Fitting a Minibinder to a Helical Surface of a Putative Synthase

A helix on a protein's surface can present greasy side chains right beside charged and polar ones. A binder must cover the first kind without leaving the second buried and unpaired. That was the problem posed by the C-terminal helix of a putative 2-succinyl-6-hydroxy-2,4-cyclohexadiene-1-carboxylate synthase from the Terrabacteria group.

Target sequence: MKITVNSQKYYIEQKGKGTPTWLLLHGFMGSHHDFDQISEQLPGQVLVPDLLGHGQSSCSHHQHDYQMERQAADLASLLEQLQVKQVILVGYSMGGRLALDFALRYPDLVQALVLESSTAGIADKMARQKRIEHDEQQAQQLENESFSRFVDYWESLPLFDSQKHLPTNIQQKIREQRLRQDPQALAASLRGMGTGSMPNLWKQLPQLTCPTTLLTGKLDAKFNKLTSQMKELIPKAQRYVLSGAGHNLHLEKPELYVLQLLQVFARTMQAK

Starting design: EDKEIDEDDLIEQLEEISKEFLKIYKKNFSSGSMSSEERRKLFKAFEDFLSVALDLLKKVDKKNE

Here is the predicted structure of the unmutated complex.
Amino acid sequence: MKITVNSQKYYIEQKGKGTPTWLLLHGFMGSHHDFDQISEQLPGQVLVPDLLGHGQSSCSHHQHDYQMERQAADLASLLEQLQVKQVILVGYSMGGRLALDFALRYPDLVQALVLESSTAGIADKMARQKRIEHDEQQAQQLENESFSRFVDYWESLPLFDSQKHLPTNIQQKIREQRLRQDPQALAASLRGMGTGSMPNLWKQLPQLTCPTTLLTGKLDAKFNKLTSQMKELIPKAQRYVLSGAGHNLHLEKPELYVLQLLQVFARTMQAK
Amino acid sequence: EDKEIDEDDLIEQLEEISKEFLKIYKKNFSSGSMSSEERRKLFKAFEDFLSVALDLLKKVDKKNE
Repeated sequence: MKITVNSQKYYIEQKGKGTPTWLLLHGFMGSHHDFDQISEQLPGQVLVPDLLGHGQSSCSHHQHDYQMERQAADLASLLEQLQVKQVILVGYSMGGRLALDFALRYPDLVQALVLESSTAGIADKMARQKRIEHDEQQAQQLENESFSRFVDYWESLPLFDSQKHLPTNIQQKIREQRLRQDPQALAASLRGMGTGSMPNLWKQLPQLTCPTTLLTGKLDAKFNKLTSQMKELIPKAQRYVLSGAGHNLHLEKPELYVLQLLQVFARTMQAK
Repeated sequence: EDKEIDEDDLIEQLEEISKEFLKIYKKNFSSGSMSSEERRKLFKAFEDFLSVALDLLKKVDKKNE
């Protein structure tokens, strides 16, 4: 379905019915299709939006439209129009950064939070500036160079090395989905909500009020360290490290990922 | 000696058990008779089952490393 918020159209894939309501947020260059295998296995209603600049949603080329505050407000409006009062919020990577920001701004809308391979931003000022510069270089590549070459570069990043063992037809399907994206919108997304450009949320982590689950792959050393640090600051946090997985857990270990989500579901259903 | 445990098969079995639990839950809610305390106890048992199962998978992984 498509819903208009602040002159932007959002495509939302909806599966199932009843309670709970899940909201699943994909990563950079992703879409609602990234959760197809997961959403069928979850009880209740599952909402999987195409985030701004992705999939079948609006492809704004203005970086201001991608600021975390703005996108969090858009998600809150989407839930209001759907008459959804609370969600189990699940976010992967970029979608996890948005999910964390949303849970801090709209705590009454979040029944439970699941962060897959996600960070709270960058606390160190010099590292933050260096990341902004790196994201600007990637945005310029998206705007000025062959998009298929950018996708080649993206898929070659060490962060995704564990995915090279997936069946080739799965890797090709993901690549084809990436190639359908709008590179101008992706560039605007990097500039507006990149890890360097987003708010530094580290000092706000103690203010999270909902139960929070941190998921990371054993092969993802960077995010293992980050999620361990986040766990120390989040009051109601549990952290799980999935064997045999790198950065994208729902792609690399979908059955184990579903079991982790069902544990969150069971915990949530106890609270009334 | 420790390679006798098929981790992927264990994960698949745990997924199947979880599906059966959800079917039982849906059936009982269609009949409409479960109290709030019974519901809490049922989902606590389910959470504990998943917690123990996931912890056992960690131990299998450590032995296979």

The 65-residue binder laid two helices against this site. Each variant was built on the running best, initially the starting design, and compared with it. Nothing was measured: every structure and every effect on binding came from a computational prediction.

The first variant changed binder Phe43 to Tyr and Asp61 to Tyr, both in the second helix. Phe43 had rested on target Phe265, Ala266 and Met269, with a backbone hydrogen bond to Gln270, while Asp61 had hydrogen-bonded to target Ser243. The result was a predicted loss, and the pair was discarded. Neither tyrosine held a steady contact, the binder shifted, and its Glu65 lost a salt bridge to target Lys218. A hydroxyl on a nonpolar patch or a ring at a small polar site could each have been responsible.

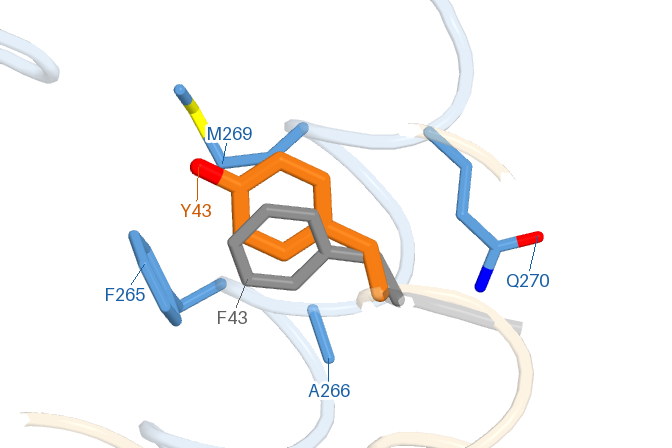
Phe43 to Tyr beside target Phe265, Ala266, Met269 and Gln270, with the old side chain gray, the new one orange and the target's residues blue. The close-ups each come from a single predicted structure, whose polar contacts are dashed; only those that persist from model to model count as bonds in the text.

Next came Ser51 to Gly, at a second-helix position that had hydrogen-bonded to target Gln263. The prediction was essentially unchanged, and serine stayed. Glycine only grazed Gln263, which suggested that the hydrogen bond contributed little.

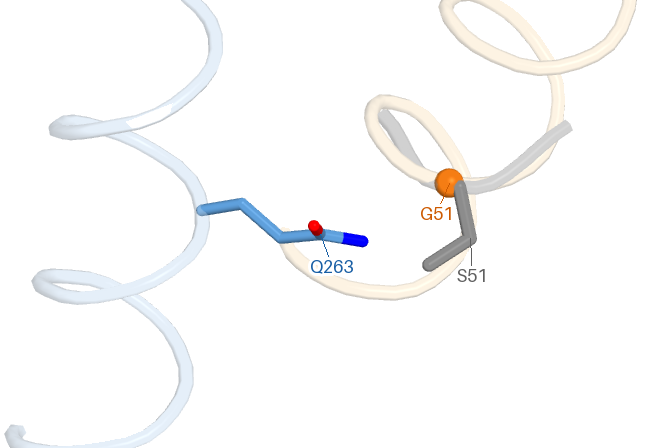
Ser51 to Gly, with target Gln263.

Two mutations in the same helix followed together, Arg40 to Lys and Glu47 to Asp. Arg40 had leaned on target Gln270, and Glu47 had formed a salt bridge with Arg267 and a hydrogen bond to Gln270. This variant brought a predicted gain and became the running best. Lys40 still lay against Gln270. Asp47 kept the glutamate's partners and added hydrogen bonds to target Gln263, while binder Arg39 reached target Met269. The shorter acid may have fitted this polar cluster better, although neither mutation was tried alone.

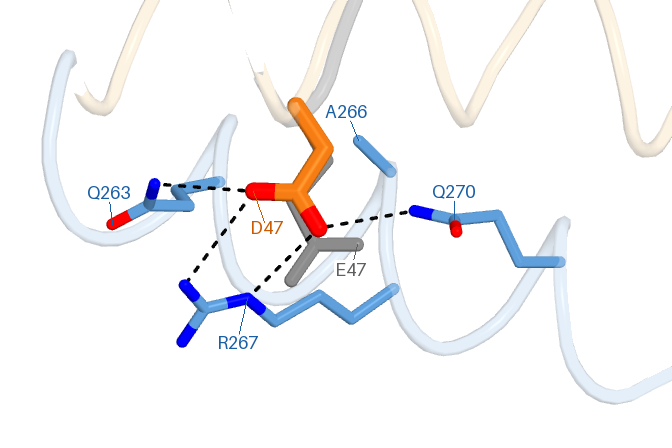
Glu47 to Asp among target Gln263, Ala266, Arg267 and Gln270.

In the binder's first helix, Glu15 had lain against target Glu255, close to a charge like its own. The mutation Glu15 to Met gave a predicted gain and was carried forward. Methionine still touched Glu255 but also reached target Val258 and Leu259, and elsewhere binder Asp61 formed a salt bridge with target Lys218. The likely benefit was twofold: a repulsion between acids was removed, and a flexible nonpolar chain covered greasy surface.

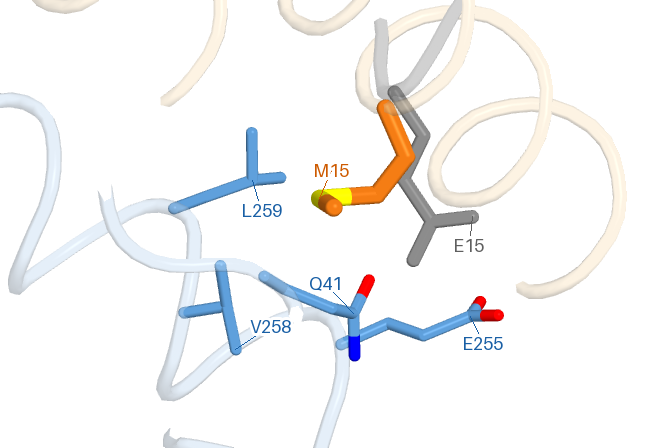
Glu15 to Met, with target Gln41, Glu255, Val258 and Leu259.

Binder Phe46, in the second helix, sat against target Leu262 in the running best. Changing Phe46 to Ile produced a large predicted loss, so phenylalanine was retained. Isoleucine touched target Ala266 instead, binder Phe43 picked up Gln270, and the salt bridge from Asp61 to Lys218 disappeared. Isoleucine is short and branches next to the backbone, so it may have been unable to fill the space left by the ring.

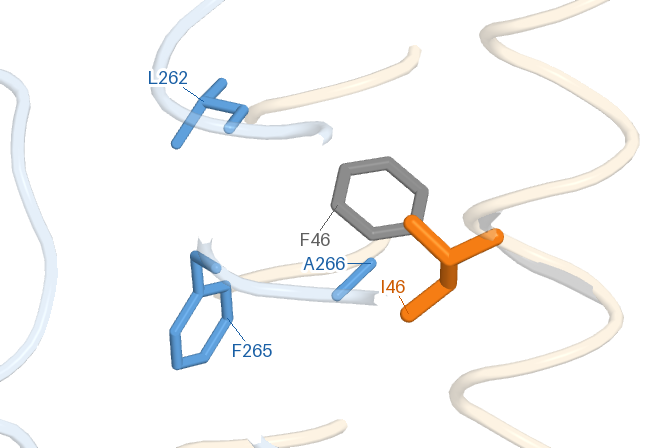
Phe46 to Ile near target Leu262, Phe265 and Ala266.

Arg39 to Leu altered a second-helix residue that only brushed target Met269. The variant was predicted to be neutral and was set aside. Leucine found no lasting contact, so a nearby methionine was apparently not enough to make a greasy side chain useful here.

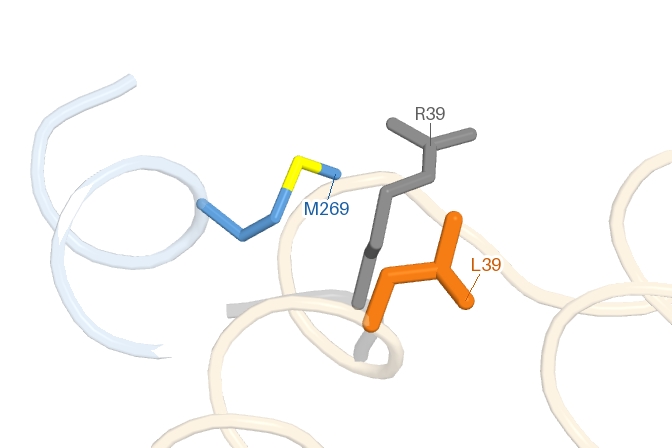
Arg39 to Leu, with target Met269.

Another variant replaced the ring that lay on target Leu262, changing binder Phe46 to Met. There was no appreciable predicted change, and the running best stood. Methionine settled on target Phe265 and Ala266. The bridge from Asp61 to Lys218 vanished here too, so its absence could hardly explain the isoleucine result. Position 46 seemed to need reach or a suitable shape more than an aromatic ring.

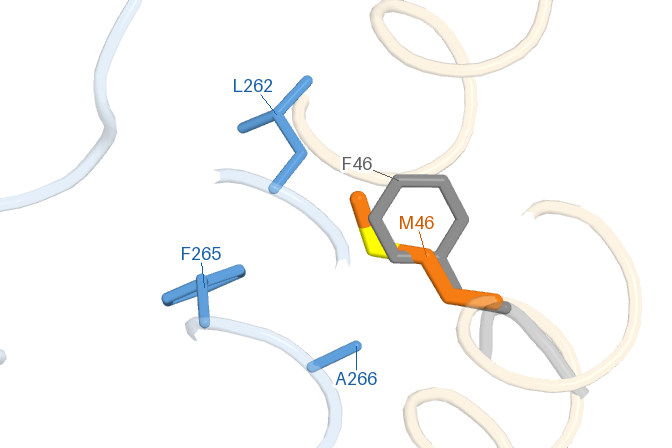
Phe46 to Met beside target Leu262, Phe265 and Ala266.

Leu22, in the binder's first helix, touched target Pro43 and Leu262. With Leu22 to Ile the prediction stayed level, and leucine was kept. Isoleucine met the same partners, while binder Phe43 added a contact with target Gln270. Branching near the backbone was evidently tolerable at this position, where the packing could be preserved.

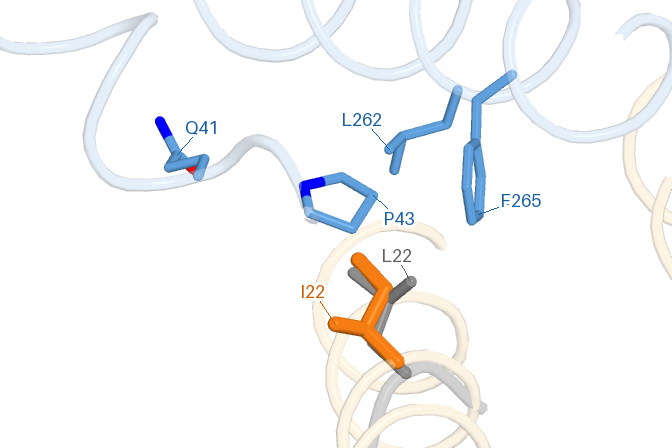
Leu22 to Ile, with target Gln41, Pro43, Leu262 and Phe265.

Glu12 to Ile changed a first-helix residue that had made only glancing contact with target Glu255. A predicted loss followed, and the mutation was dropped. Isoleucine had no stable partner on the target, and the binder moved to a different pose. The contacts did not explain this, though an exposed position may simply have suited a polar residue better.

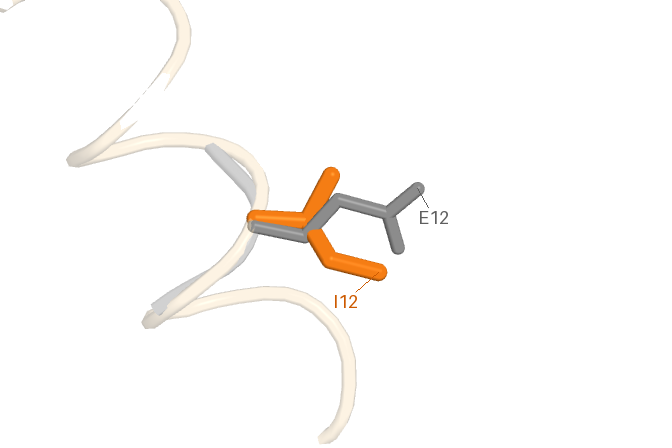
Glu12 to Ile, with the old binder laid onto the new pose and no target residue near enough to be drawn.

In the same helix, binder Leu14 rested on target Leu259. Leu14 to Gln made little predicted difference and was not adopted. Glutamine also lay on Leu259, presumably using its methylene groups to supply what modest packing the position required.

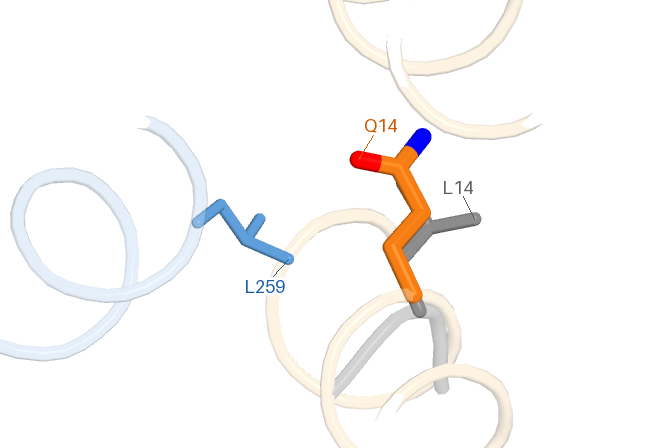
Leu14 to Gln against target Leu259.

Binder Lys40 only skimmed target Gln270 and Lys272. Removing its side chain, by Lys40 to Gly, left the prediction about where it was, and lysine remained. Glycine made faint contact with target Met269 and Gln270, and Asp61 again lost its salt bridge. The lysine thus seemed dispensable, a hint that Asp47 had mattered more in the earlier pair.

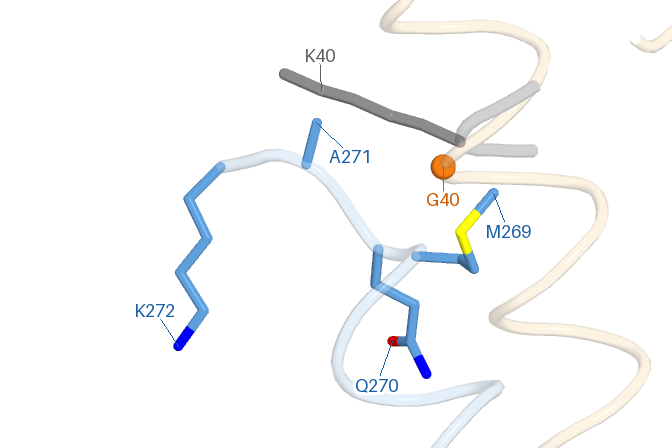
Lys40 to Gly, with target Met269, Gln270, Ala271 and Lys272.

Tyr25, in the binder's first helix, lightly touched target Phe265 and Met269. Tyr25 to Leu yielded neither a predicted gain nor a loss, and tyrosine stayed. Leucine just reached Phe265, while binder Phe29 met Met269 and Phe46 met Phe265. Meanwhile binder Phe43 left Ala266, and Asp61 lost its bonds to Lys218 and Ser243. These rearrangements may have offset one another.

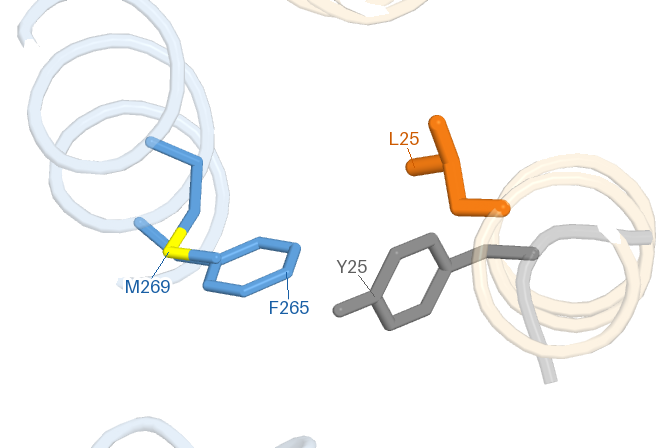
Tyr25 to Leu near target Phe265 and Met269.

Phe43 to Asn put a small amide in place of the binder ring that covered target Phe265, Ala266 and Met269. The outcome was a predicted loss, leaving the running best in place. Asparagine hydrogen-bonded to the backbone of Met269 and lay against that residue and Gln270, but it gave up Phe265 and Ala266. Binder Phe46 gained Phe265, while Lys44 lost Gln270 and Asp61 lost its salt bridge. The new hydrogen bond probably could not repay the loss of broad nonpolar cover.

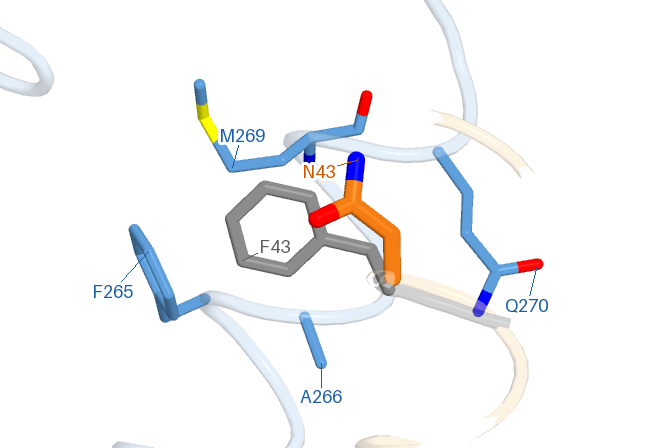
Phe43 to Asn, with target Phe265, Ala266, Met269 and Gln270.

Tyr25 to Glu placed a charge where the binder had grazed target Phe265 and Met269. The prediction hardly moved, and the mutation was not kept. Glutamate made no consistent contact. Since aromatic, aliphatic and acidic residues all fared alike, position 25 appeared to be peripheral.

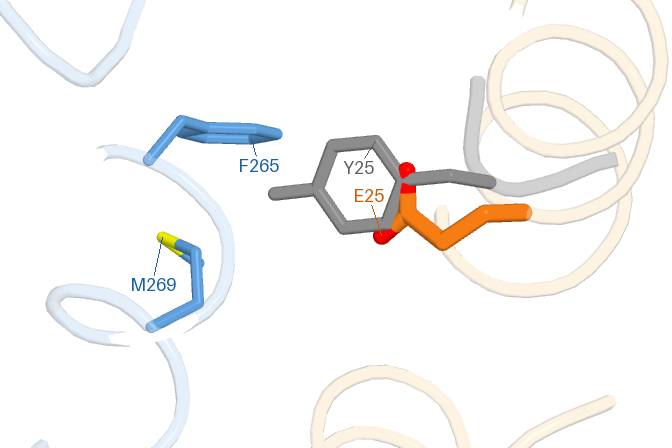
Tyr25 to Glu beside target Phe265 and Met269.

Binder Leu54, in the second helix, touched target Gln260. Leu54 to Phe earned a predicted gain and became the running best. The ring kept Gln260 and extended over target Leu256, Leu259 and Gln263, while binder Glu7 gained a hydrogen bond to target Ser243. The larger, flatter side chain probably covered surface that leucine had left open.

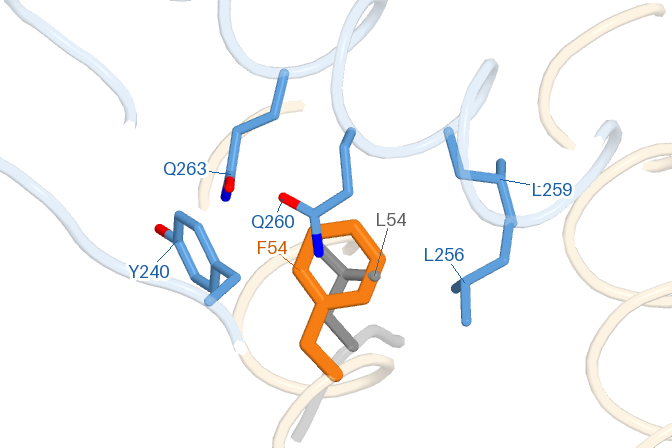
Leu54 to Phe among target Tyr240, Leu256, Leu259, Gln260 and Gln263.

This variant was the best overall, combining Glu15 to Met, Arg40 to Lys, Glu47 to Asp and Leu54 to Phe. It represented a large predicted gain over the starting design, and its interface was modelled with confidence.

Final design: EDKEIDEDDLIEQLMEISKEFLKIYKKNFSSGSMSSEERKKLFKAFDDFLSVAFDLLKKVDKKNE

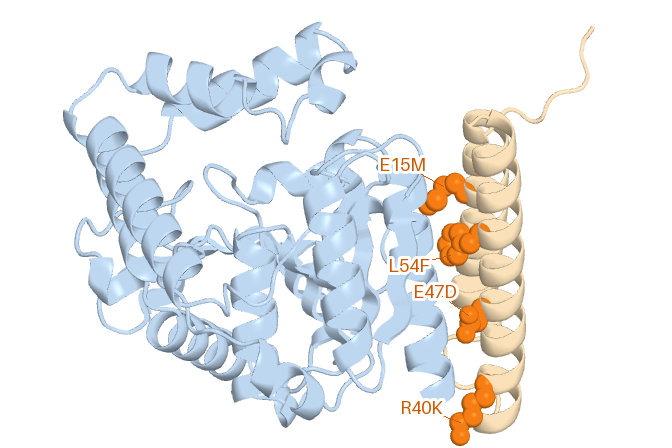
The whole final complex, with the target pale blue, the binder pale orange and the side chains that differ from the start as orange spheres.

Taken together, the predictions favored well-shaped nonpolar side chains along the greasy stripe of the target's helix. On the binder, that meant methionine at 15 over target Val258 and Leu259, phenylalanine at 54 over Leu256 and Leu259, and phenylalanine at 43 over Phe265, Ala266 and Met269. Position 46 accepted phenylalanine or methionine, and position 22 leucine or isoleucine. On the polar flank, the favored designs had aspartate at 47, engaging target Gln263, Arg267 and Gln270, although it was only introduced alongside Lys40. Binder positions 14, 25, 39, 40 and 51 tolerated the replacements tried.

The predictions disfavored an acid at binder position 15 beside target Glu255, a small polar residue at 43, tyrosines at 43 and 61 together, and especially isoleucine at 46. Nor did they reward hydrophobicity for its own sake: leucine at 39 added nothing, and isoleucine at 12 brought a predicted loss. Nonpolar bulk was favored where it could reach nonpolar target surface and fit its shape.